The target was a PPOX class F420-dependent oxidoreductase of the TIGR03667 family, from Chloroflexota. Its site spanned strands, loops and helices, and combined nonpolar side chains with polar and charged ones.

Target sequence: MIDFTTKLGLRAQERLATEYVVWLITVDAHGSPQPRPVWFVWDGEAFVIYSQKTAKKLLHIARNPHVSLHFDGGPKGEDIQVFLGTAEIVENPTPTNENKAYTEKYHGGIIELGATDKSFAGEYSACIRVKPERLRSF

The starting design was an 84-residue minibinder: GMPKLTPSMSTEEKARLVMDRYNELASAAAAGDGAAAKELKEYRRAMIRYMAPFFDLIDRNGLLNDAGGSSSDDEDNEELKRLQ

Binding was never measured, and all structures and effects described here were computed.

The binder's second helix lay across target P37, W39 and L113 and reached K57. Its first helix met target L113 and G114, and its third ran beside target K56, L59 and R63. Each round made one replacement in the working design, the best binder up to that point, and was judged against it.

The first round, A52Y in the second helix, was predicted to weaken binding greatly. Alanine had rested against target P37 and V38, whereas the tyrosine variant could not be placed reliably. The ring was probably too large for the space, and alanine stayed.

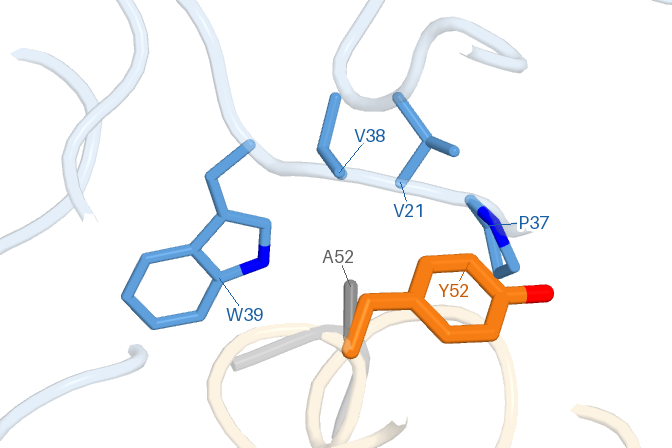
A52Y is shown with target V21, P37, V38 and W39, with the old side chain gray, the new one orange and target residues blue. These views use one predicted model apiece and draw its polar contacts as dashes; the description keeps to bonds found in a majority of the models.

S72D, in the third helix, left predicted affinity about the same. Serine had hydrogen-bonded to target D28 and touched H30. Aspartate put a like charge near D28 but formed a backbone hydrogen bond with H30, changes that may have offset each other. It was not kept.

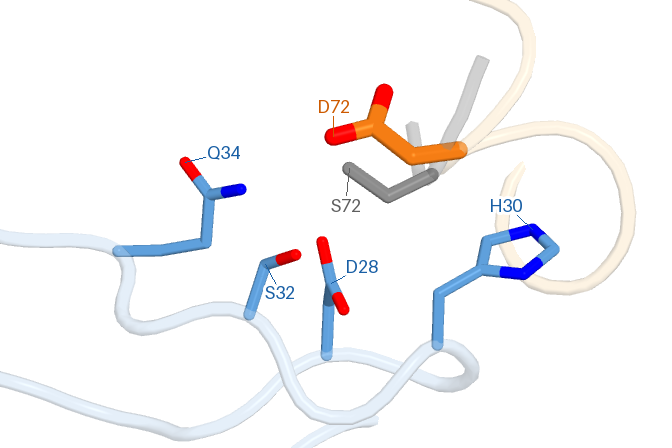
S72D is shown near target D28 and H30.

F54L, in the second helix, was predicted to strengthen binding. Both side chains lay against target L113, but elsewhere binder T11 gained a hydrogen bond to target E123, and binder R49 shifted from target W39 toward E112. Leucine may have let the helices settle differently, and it entered the working design.

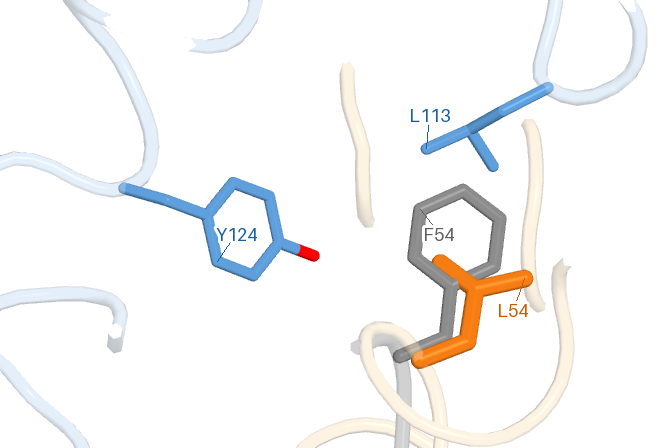
F54L appears beside target L113 and Y124.

At the binder's C terminus, Q84L had a neutral predicted effect. Glutamine had only grazed target T54, and leucine found no lasting partner, so little seemed to be at stake. Glutamine was retained.

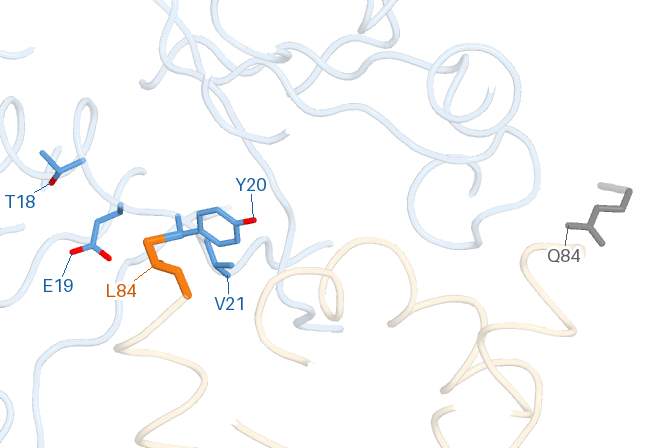
Q84L is drawn with target T18, E19, Y20 and V21, with the old binder superimposed on the new pose.

Predicted affinity also held steady with N77E, in the third helix. Glutamate leaned on target K56, which asparagine had only brushed in the working design, but binder R60 lost a hydrogen bond to the backbone of target T54. The exchange was not adopted.

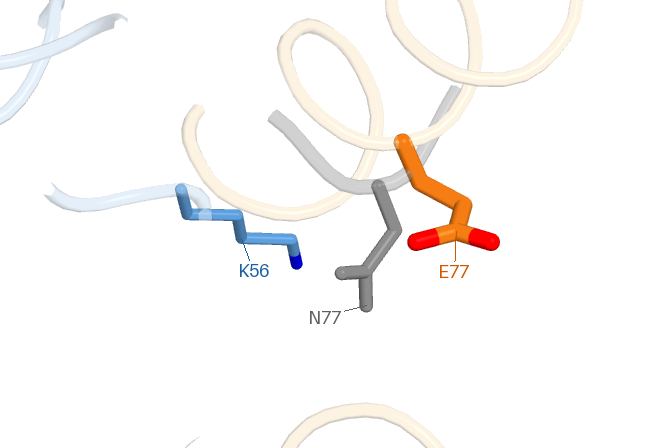
N77E is shown beside target K56.

The next round, D59K in the second helix, sharply decreased predicted affinity. Aspartate had held no consistent contact, and the variant had no dependable binding position, so contacts did not explain the result. Repulsion from nearby target K56 was one possibility. Aspartate stayed.

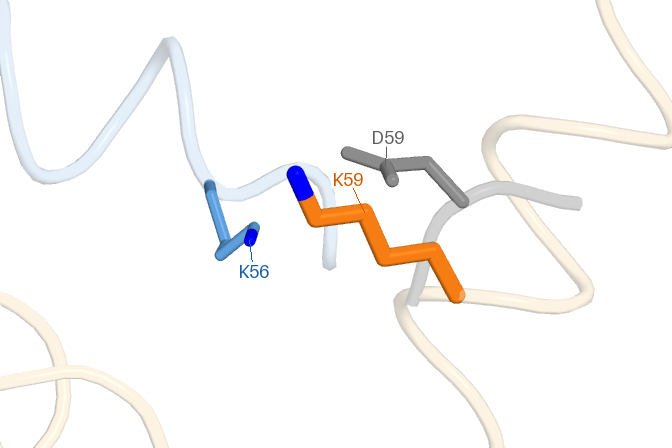
D59K is drawn near target K56, with the variant superimposed on the earlier design's pose.

With L57T, also in the second helix, the predicted effect was positive. Leucine had scarcely reached target Q52, whereas threonine hydrogen-bonded to it, and binder R49 regained its backbone bond to target W39. A polar group plausibly suited the glutamine's amide better, and L57T was carried forward.

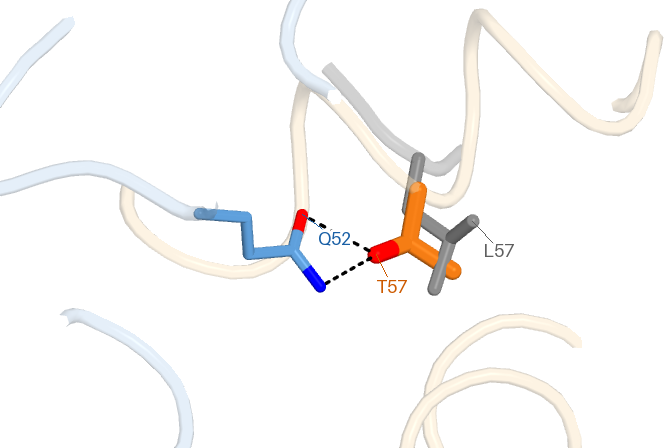
L57T appears next to target Q52.

A52H was predicted to weaken binding severely and was set aside. Histidine kept alanine's contact with target P37, lost V38, reached Y20 and V21, and hydrogen-bonded to W39. Binder R49, however, lost its backbone bond to that tryptophan. Added contacts apparently could not compensate for a ring that disturbed the helix's close fit.

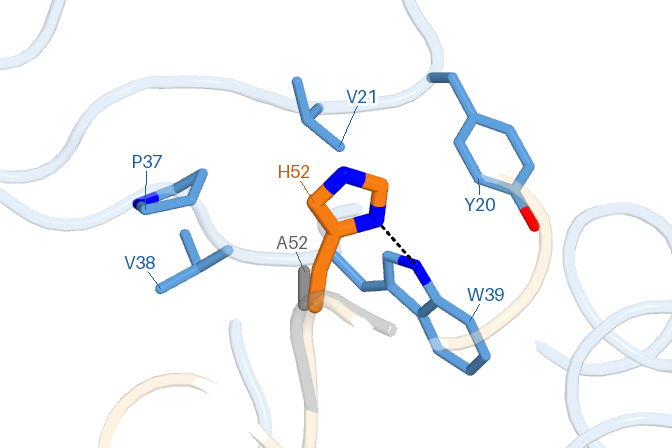
A52H is shown among target Y20, V21, P37, V38 and W39.

L83V, at the end of the third helix, made no appreciable difference to predicted binding. Valine gave up a glancing contact with target L59, while binder Q84 came to rest on target T54. The position seemed peripheral, and leucine remained.

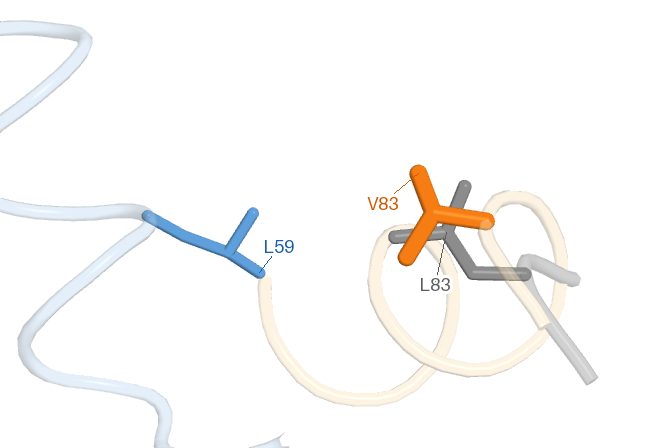
L83V is drawn with target L59.

Predicted affinity decreased with D56W, in the second helix. Tryptophan spread over target Q52, T54, A55 and K56 and hydrogen-bonded to T54, but sacrificed aspartate's salt bridge with target K57. A bridge that binder D59 had by then formed with target K56 also disappeared. Charge pairing probably mattered more here than covered surface, and aspartate was kept.

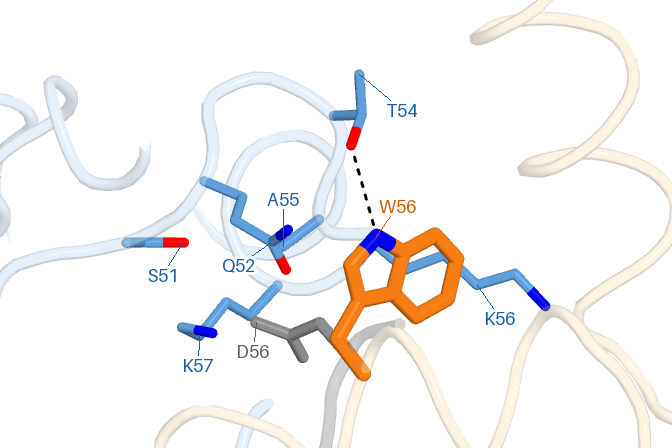
D56W appears with target Q52, T54, A55, K56 and K57.

T57Q left predicted binding essentially unchanged. Glutamine hydrogen-bonded to target Q52 just as threonine had, suggesting that the bond counted for more than side-chain length. The working design retained threonine.

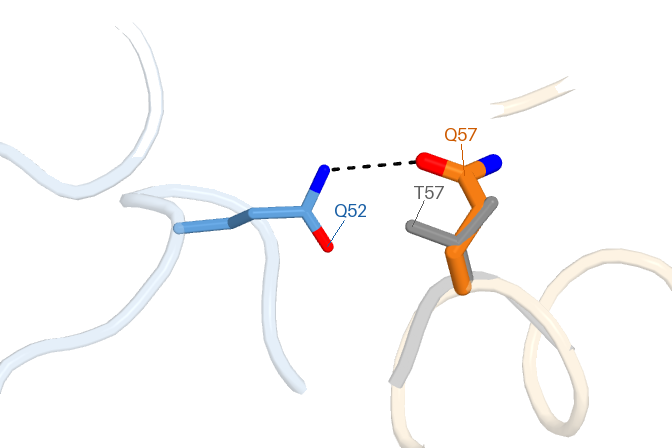
T57Q is shown beside target Q52.

The predicted effect of P53V, in the second helix, was negative. Valine preserved proline's contacts with target W39, F120 and Y124, including the backbone bond to Y124, but both it and binder M51 lost touch with target L113. The compact proline ring seemed to fit this nonpolar patch better, and it stayed.

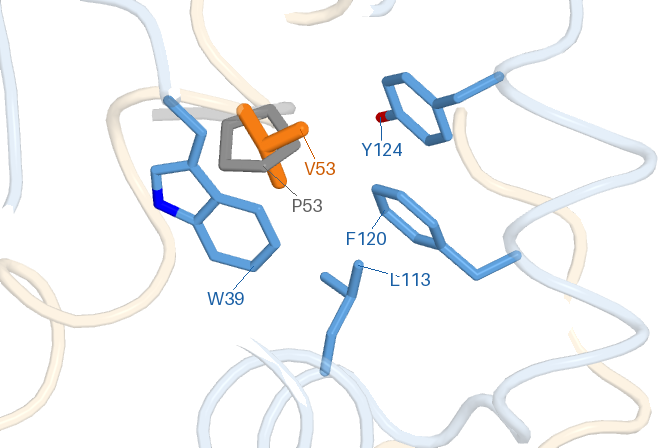
P53V is drawn among target W39, L113, F120 and Y124.

Y50D, in the same helix, greatly increased predicted affinity. Tyrosine had rested on target Y20, while aspartate lay against target E112, a pairing of like charges that could hardly explain the gain. Farther along, however, binder D56 acquired hydrogen bonds to target S51 and the backbone of Q52. Removing the ring may have reseated the helix, although binder F55 and D59 lost contacts with target R36 and K56, respectively. Y50D joined the working design.

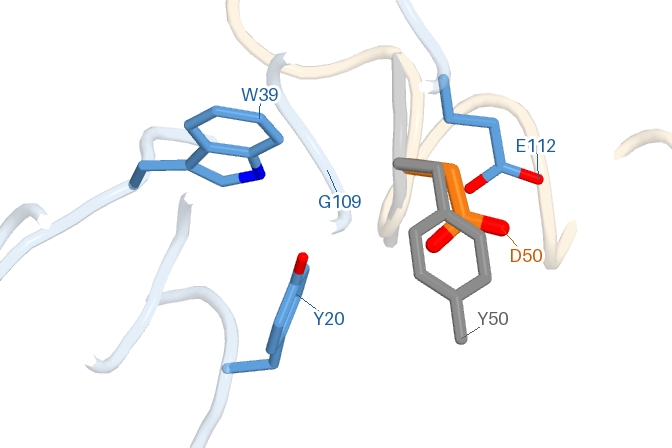
Y50D appears with target Y20, W39, G109 and E112.

A52L had a strongly negative predicted effect. Where alanine had fitted against target P37 and V38, leucine yielded no trustworthy model of the complex. Since leucine is nonpolar, size was the likeliest problem it shared with tyrosine and histidine. Alanine again remained.

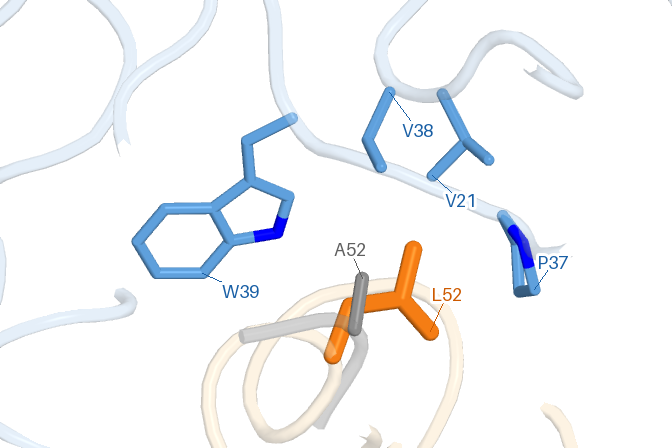
A52L is shown with target V21, P37, V38 and W39.

In the first helix, T11S was predicted to leave binding much as it was. Serine maintained the hydrogen bond to target E123, so threonine's methyl group appeared dispensable. The working design did not change.

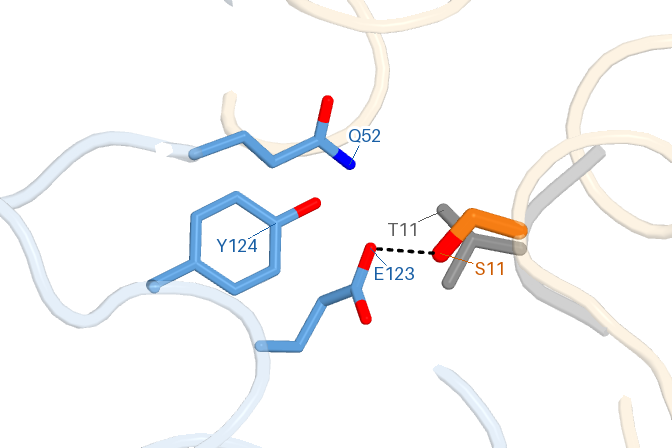
T11S is drawn near target Q52, E123 and Y124.

D56N was predicted to weaken binding and was not kept. Asparagine still touched target A55 and hydrogen-bonded to Q52, but lacked the salt bridge with target K57 and the bond to S51. Binder R60 also lost its bond to target Q52. Because the two side chains are nearly equal in size, this round pointed to the negative charge as the useful feature.

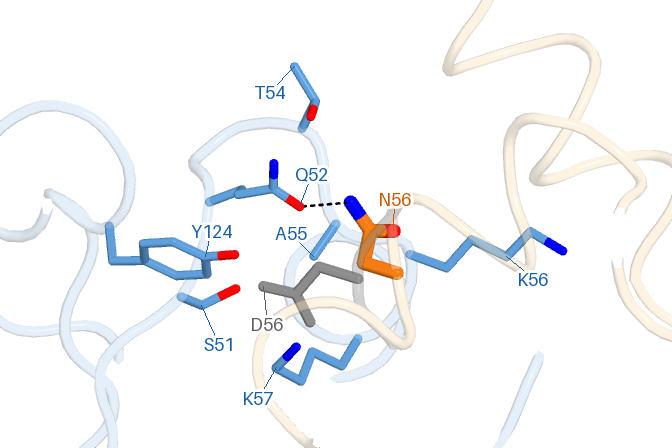
D56N appears among target S51, Q52, A55 and K57.

With I48K, in the second helix, predicted affinity decreased steeply. Lysine lay against target W23 and P37 as isoleucine had, and added a salt bridge with target D72, but binder D56 lost its hydrogen bonds to target S51 and Q52. Placing a charge on this nonpolar surface probably cost more than the bridge returned. Isoleucine stayed.

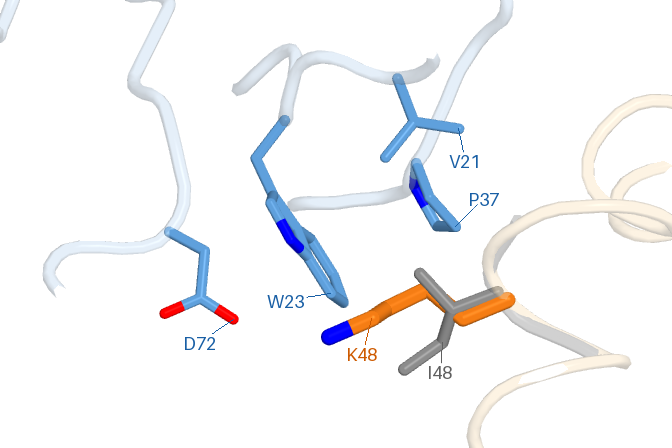
I48K is shown with target V21, W23, P37 and D72.

The highest-ranked design of the series carried Y50D, F54L and L57T, and was predicted to bind far more strongly than the start, with a confidently modelled interface.

Final sequence: GMPKLTPSMSTEEKARLVMDRYNELASAAAAGDGAAAKELKEYRRAMIRDMAPLFDTIDRNGLLNDAGGSSSDDEDNEELKRLQ

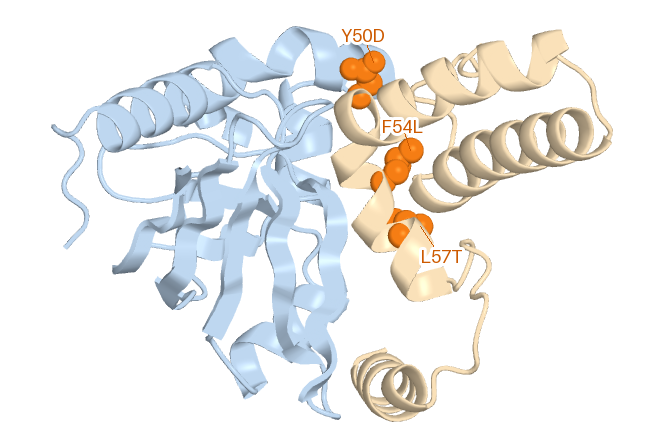
The final complex is shown with the target pale blue, the binder pale orange and the side chains that differ from the start as orange spheres.

Against this target, the predictions favored a closely seated second helix. Its nonpolar part called for isoleucine at binder position 48 against target W23 and P37, a small alanine at 52 against target P37 and V38, and proline at 53 among target W39, L113, F120 and Y124. Leucine was preferred to phenylalanine at binder position 54, and aspartate to tyrosine at 50, the latter perhaps for indirect reasons.

On the polar side, the predictions favored aspartate at binder position 56 to pair with target K57, and a hydrogen-bonding threonine or glutamine at 57 for target Q52. Binder positions 11, 72, 77, 83 and 84 tolerated the replacements tried. The changes to avoid were bulk at 52, lysine at 48 or 59, valine at 53 and loss of the charge at 56, even when the new side chain touched more of the target.